Researcher: The target is an anti-sigma factor antagonist from the Terrabacteria group: MEFGEQDAGTYMTLAPEGRLNLISAPPLKARVDDLVREGRTRVVVDLGAVDHIDSSGLGALVGGLKAARQAGGDLRIARAGEQVRAVLKLTNLDRILVPYRTVEEAGHDW
The starting binder is an antibody Fv: VH: QVQLVQSGAEVKKPGASVKVSCKASGYTFTSFEIHWVRQAPGQGLEWMGYIDPKDGETKYNEKFKGKATMTSDTSASTAYMELSSLRSDDTAVYYCARPLDYYDIYFAYWGQGTTVTVSS VL: DIVMTQSPSTLSASVGDRVTITCKASQSVVFLFAWYQQKPGKAPKLLISDATDLQSGVPSRFSGSGSGTEFTLTISSLQPDDFATYFCQQYLMLPYTFGQGTKLEIK

Computed backbone of the complex, before any changes:
């Protein structure tokens, strides 16, 4: 799975595309783990190009959040589309992965 | 040190109501949801729902909608669960519980439990 | 609702035995899965979170494995303090659900 990255100075942005599923979730989780190991513990996942997420994709986001928090940072999500927001609400995960409208809003206090 | 201390055991007749309290200490009460879990005698655990003390938002397991009402008092750092129209099958131990961290969902901290007995 | 089915319901074992308890979910919960220990008259105690993460203060003889629909709790060398009832829990989807319990008894 390819995805864009951007260094915003105080946080990193990861922008996966397409489907966030069994195949694409492990590379995303691995990249978050690498960033945390490198000391980049503040991450925004830009979901604007993601049209579908399943339980594997949710696992990568929750797992990434846990890794970032354990290292003193955080993981936030932005620009979630209709299907992603519906899944987050159905699983009640929108309470811990708040879907910000923009990447800037997700990183505003960093 | 995080603590959840629940109110004492209750004996009620069918048709009555009961309000169980869960007093929190050792952390910022409004930063974490309080969940309620029931355990009937000799039975397993059932998740009943939660309240978020920050804004009063609740989520209920559909099984307990209309039976349970969850509230909180932030000035007292206390969550409450009221059970209405009690029946004998409401006899159970009721626990309050809290996640380890705000992004966790599993229950790291538990109250000691409140036994509610409903008998004629 | 996601149904969590534990096996066995009751397990008899001796001190020093290796004990395995299994929990099956009716649909994938990925790794959003926990194990609890409960002794009579006490609240449940969290042992393992996220399928494999040992909670602070829990002895290293406890371990969790599995993902998706099938999960295992293992006690590598049973101690007297381990005789209790064990519950699994999923927390991927509302309502959160627990297994029916496995009672571990001394043989």
Where do they meet?

Modeller: At a helical face spanning target Ser55 to Arg69, plus Leu90 and the following loop through Ile96. Binder residues carry H: for heavy or L: for light, numbered sequentially along each chain; target residues have no prefix. All structures and outcomes here are predictions, untested by experiment.

Researcher: Would L:F31S bind any differently from the starting design?

Modeller: Yes, more weakly, by prediction. L:Phe31 in CDR-L1 lies against Gly59, where the absence of a side chain leaves room for a ring. The serine mutant cannot be placed confidently, so lost packing is only a possible cause.

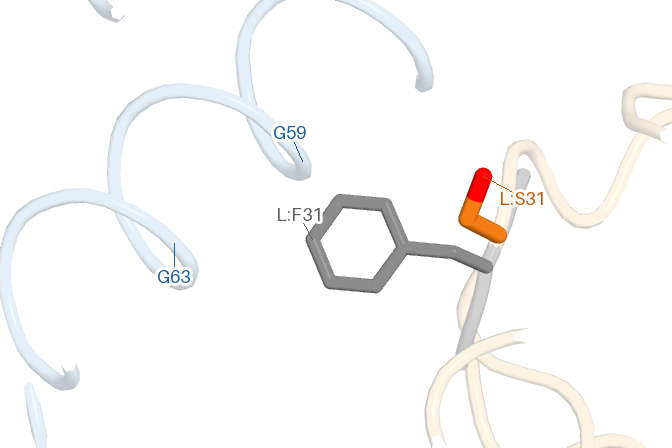
L:F31S near Gly59 and Gly63, with the old side chain gray, the new one orange and target residues blue. In every panel, a dashed line is a polar contact in that particular model; only those that persist from model to model count as bonds in the text.

Researcher: Is L:F31Y predicted to be the better binder?

Modeller: No, worse. Tyrosine keeps the ring that covers Gly59 but adds a hydroxyl, which may be awkward to bury there. Its placement is too uncertain to tell.

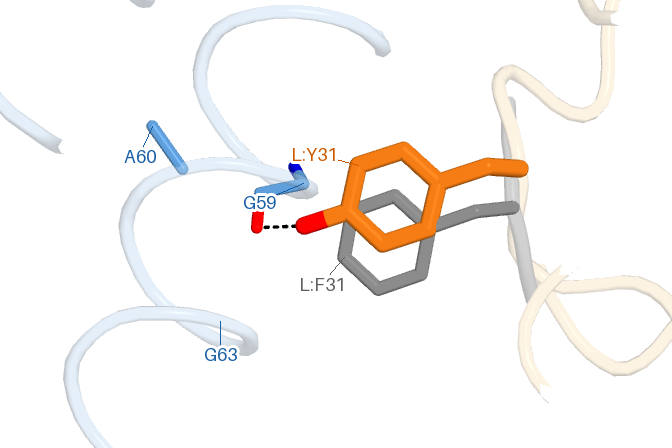
L:F31Y beside target Gly59, Ala60 and Gly63.

Researcher: How should L:V30A rank against the running best?

Modeller: Above it in predicted binding, so it is kept. L:Val30 in CDR-L1 rests on Ser55, whereas alanine only grazes Ser55, Ser56 and Gly59. L:Ser28 gains a hydrogen bond to Ser55, and Lys66 trades its salt bridge with L:Asp53 for one with H:Asp104, plus a hydrogen bond with H:Tyr106. The smaller residue may let its neighbours settle better.

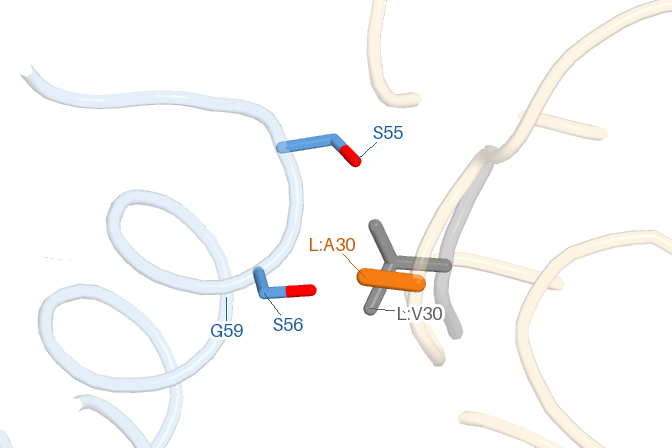
L:V30A with target Ser55, Ser56 and Gly59.

Researcher: Is H:Y103Q a stronger or weaker binder than the running best?

Modeller: Much weaker, as modelled. H:Tyr103 in CDR-H3 packs against Leu65, Lys66 and Arg69. Glutamine probably cannot replace that broad aromatic surface, though this mutant has no reliable structure.

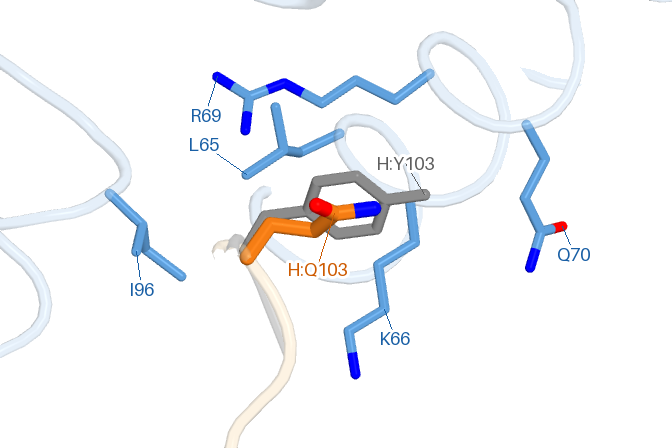
H:Y103Q among target Leu65, Lys66, Arg69 and Ile96.

Researcher: Would L:M93F change binding?

Modeller: Yes, it is predicted to strengthen it, and it joins L:V30A. In CDR-L3, methionine's contact with Leu90 gives way to phenylalanine's with Thr91, while H:Tyr103 loses Leu65. A rigid ring may suit this junction of helix and loop better than a flexible chain.

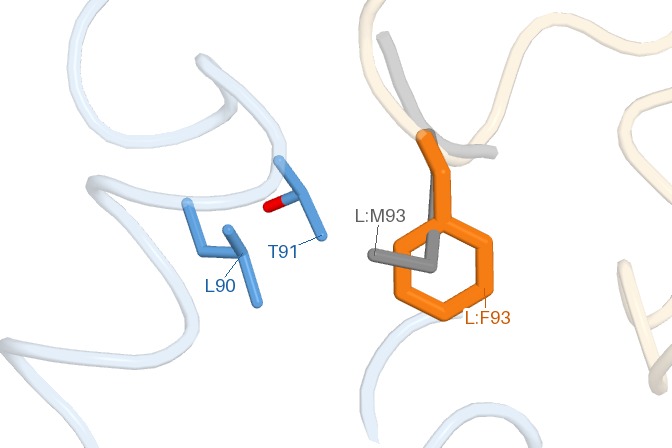
L:M93F beside target Leu90 and Thr91.

Researcher: Is L:L94D expected to be the better binder?

Modeller: No, far worse. L:Leu94 in CDR-L3 packs against Asn92. Aspartate hydrogen-bonds to it instead, and H:Tyr103 regains Leu65, but H:Tyr50 loses its own bond to Asn92. The likely cost is giving up nonpolar packing and partly burying a charge just to exchange hydrogen-bond partners.

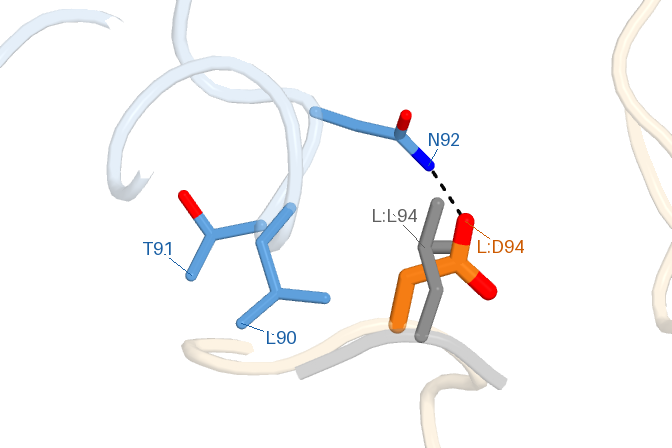
L:L94D with target Leu90, Thr91 and Asn92.

Researcher: Where does H:Y103R rank?

Modeller: Level with the running best in predicted binding, so tyrosine stays. Tyrosine here lies against Lys66 and Arg69. Arginine packs against Leu65, Arg69 and Ile96, forms a salt bridge with Asp74 and hydrogen-bonds to Ile96's backbone, while Lys66 switches from H:Asp104 to L:Asp53. Repulsion from nearby Arg69 may offset the gains.

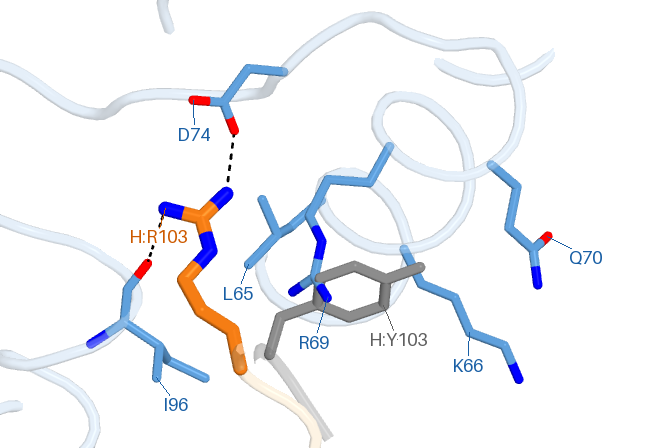
H:Y103R among target Leu65, Lys66, Arg69, Asp74 and Ile96.

Researcher: Is L:L92G stronger or weaker?

Modeller: Far weaker, by prediction. L:Leu92 in CDR-L3 covers Ser55 and Leu58. Glycine removes that side chain and may loosen the loop, although how this mutant sits is uncertain.

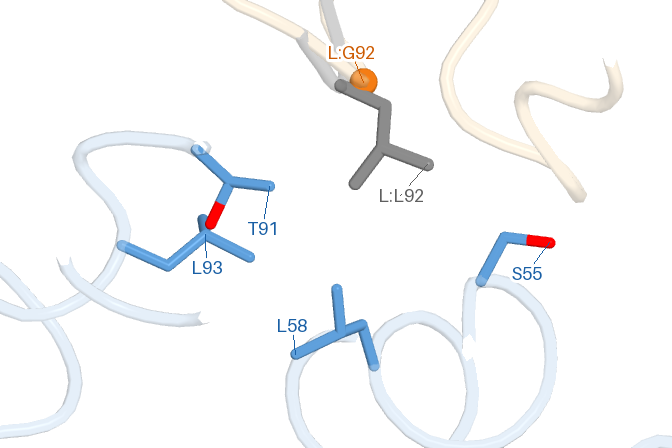
L:L92G overlaid on the running best's pose, with target Ser55, Leu58, Thr91 and Leu93.

Researcher: Would H:E57G bind any differently?

Modeller: Essentially no differently, as computed, and it is not kept. H:Glu57 in CDR-H2 forms a salt bridge with Arg95; glycine makes no lasting contact. The bridge seems dispensable, perhaps because H:Glu33 in CDR-H1 can also pair with Arg95.

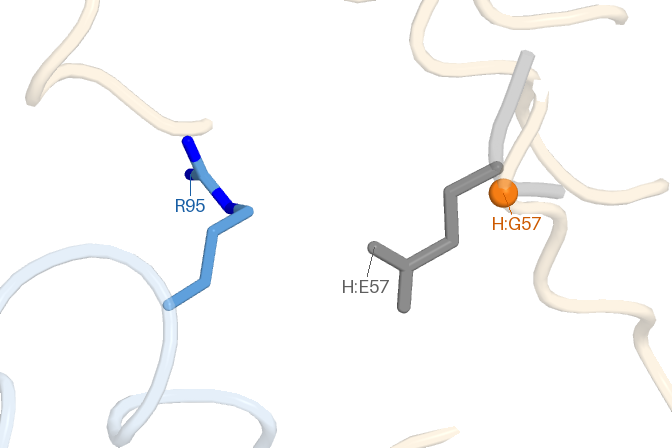
H:E57G near target Arg95.

Researcher: Is H:K59H predicted to improve on the running best?

Modeller: No, it comes out worse. H:Lys59 in CDR-H2 only brushes Asn92, histidine has no stable contact, and L:Asp50 in CDR-L2 stops packing against Lys66. These small changes do not clearly explain the drop.

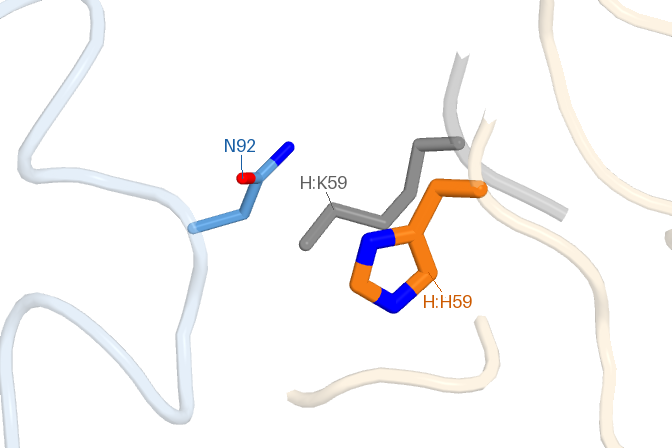
H:K59H near target Asn92.

Researcher: How does L:F31S rank with L:V30A and L:M93F in place?

Modeller: Level with the running best in the predictions, so phenylalanine stays. Its ring covers Gly59 and Gly63, while serine makes no consistent contact. The same mutation hurts the starting design, so background appears to matter, though the contacts do not show why.

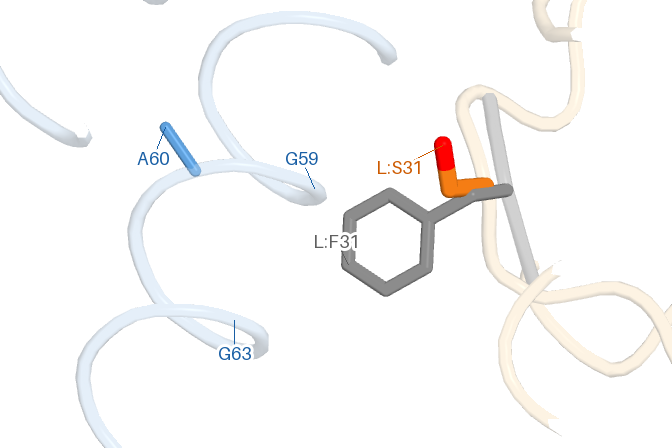
L:F31S beside target Gly59, Ala60 and Gly63.

Researcher: Is L:F93R a stronger or weaker binder?

Modeller: Much weaker, as modelled. Arginine lies against Thr91 just as phenylalanine does, but it brings a charge with no evident partner, which may be costly to remove from water.

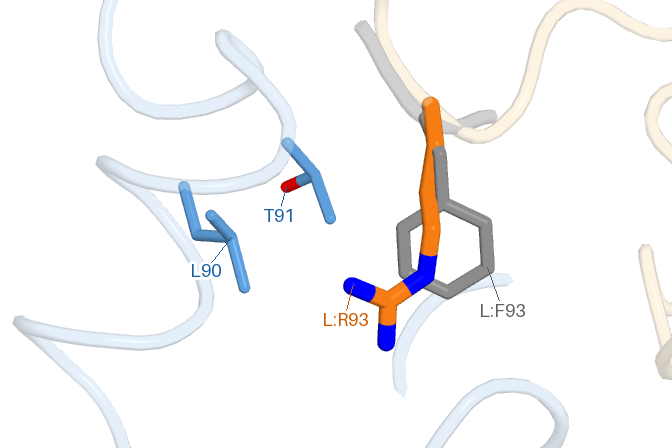
L:F93R with target Leu90 and Thr91.

Researcher: Would L:F93L alter binding?

Modeller: Yes, predicted binding falls sharply. Leucine also keeps the Thr91 contact, so contacts alone do not explain it. With methionine, arginine and leucine all trailing phenylalanine, the ring's size and flatness seem to matter beyond hydrophobicity.

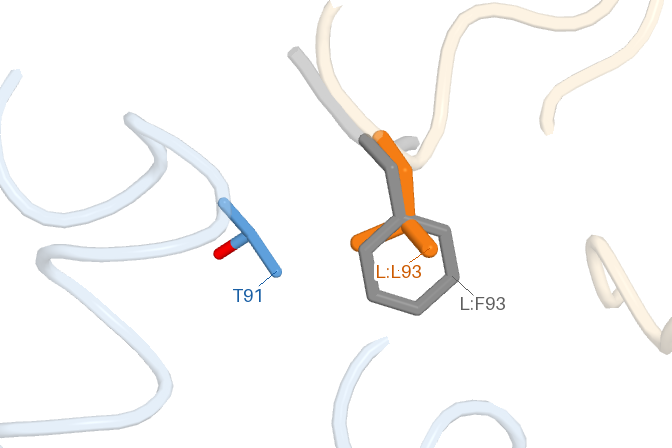
L:F93L beside target Thr91.

Researcher: Is H:P99F predicted to be the better binder?

Modeller: Yes, far better, and it is carried forward. H:Pro99 in CDR-H3 has no persistent target contact, and phenylalanine merely skims Asn92. However, H:Tyr102 gains packing against Arg95 and Ile96, and H:Tyr103 against Leu65, while L:Asp50 loses its packing with Lys66. The benefit is probably indirect, with the loop presenting its tyrosines better.

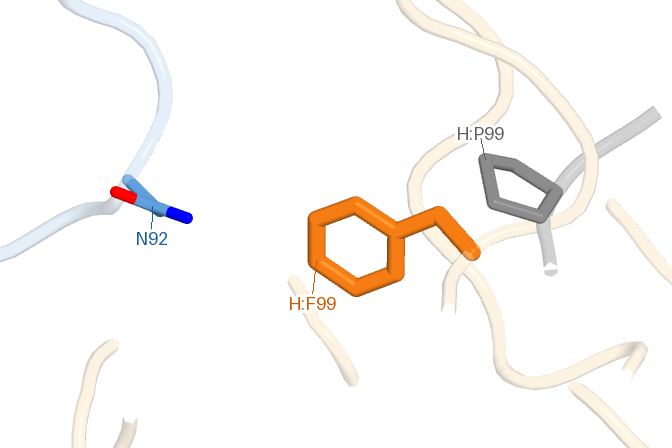
H:P99F near target Asn92.

Researcher: How should L:F31A rank?

Modeller: Below the running best in predicted binding. The ring now spans Gly59, Val62 and Gly63, and alanine holds none of them, presumably because it is too short.

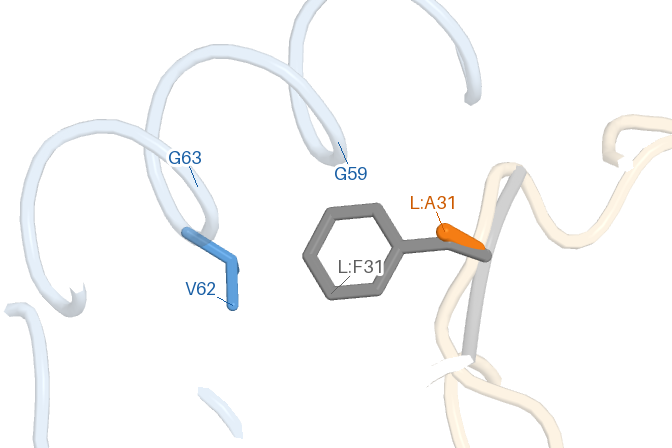
L:F31A with target Gly59, Val62 and Gly63.

Researcher: Is H:E57D stronger or weaker?

Modeller: Neither; it is predicted to be about on par, and glutamate stays. In this background neither acid engages the target steadily, which fits the position's tolerance of glycine.

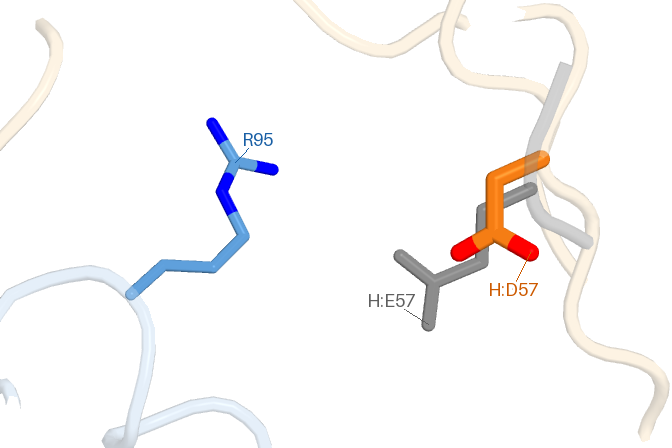
H:E57D near target Arg95.

Researcher: Which design is best overall?

Modeller: The one combining L:V30A, L:M93F and H:P99F, predicted to bind far better than the start, with a confidently modelled interface: VH: QVQLVQSGAEVKKPGASVKVSCKASGYTFTSFEIHWVRQAPGQGLEWMGYIDPKDGETKYNEKFKGKATMTSDTSASTAYMELSSLRSDDTAVYYCARFLDYYDIYFAYWGQGTTVTVSS VL: DIVMTQSPSTLSASVGDRVTITCKASQSVAFLFAWYQQKPGKAPKLLISDATDLQSGVPSRFSGSGSGTEFTLTISSLQPDDFATYFCQQYLFLPYTFGQGTKLEIK

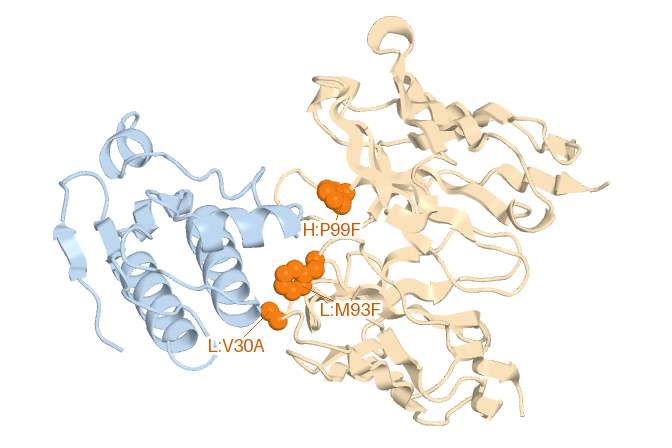
The whole final complex, with the target pale blue, the binder pale orange and side chains that differ from the start as orange spheres.

Researcher: What does this target want from a binder?

Modeller: The predictions favor nonpolar packing from CDR-L3: L:Leu92 on Ser55 and Leu58, L:Phe93 across those residues plus Leu90 and Thr91, and L:Leu94 on Thr91 and Asn92. In CDR-L1 they favor a small residue at L:30 and phenylalanine at L:31 over the helix glycines, although serine matches it in one background.

On the heavy chain they favor H:Phe99, with H:Tyr102 on Arg95 and Ile96, and a large side chain at H:103, tyrosine or arginine, reaching Leu65, Arg69 and Ile96. Polar pairings complete the modelled interface: H:Glu33 with Asn92 and Arg95, H:Tyr50 with Asn92, L:Ser28 with Ser55, and L:Asp50 with Lys66, though no mutant tests these directly.

Position H:57 appears tolerant. The predictions argue against glycine at L:92, arginine or leucine at L:93, aspartate at L:94, tyrosine or alanine at L:31, glutamine at H:103 and histidine at H:59.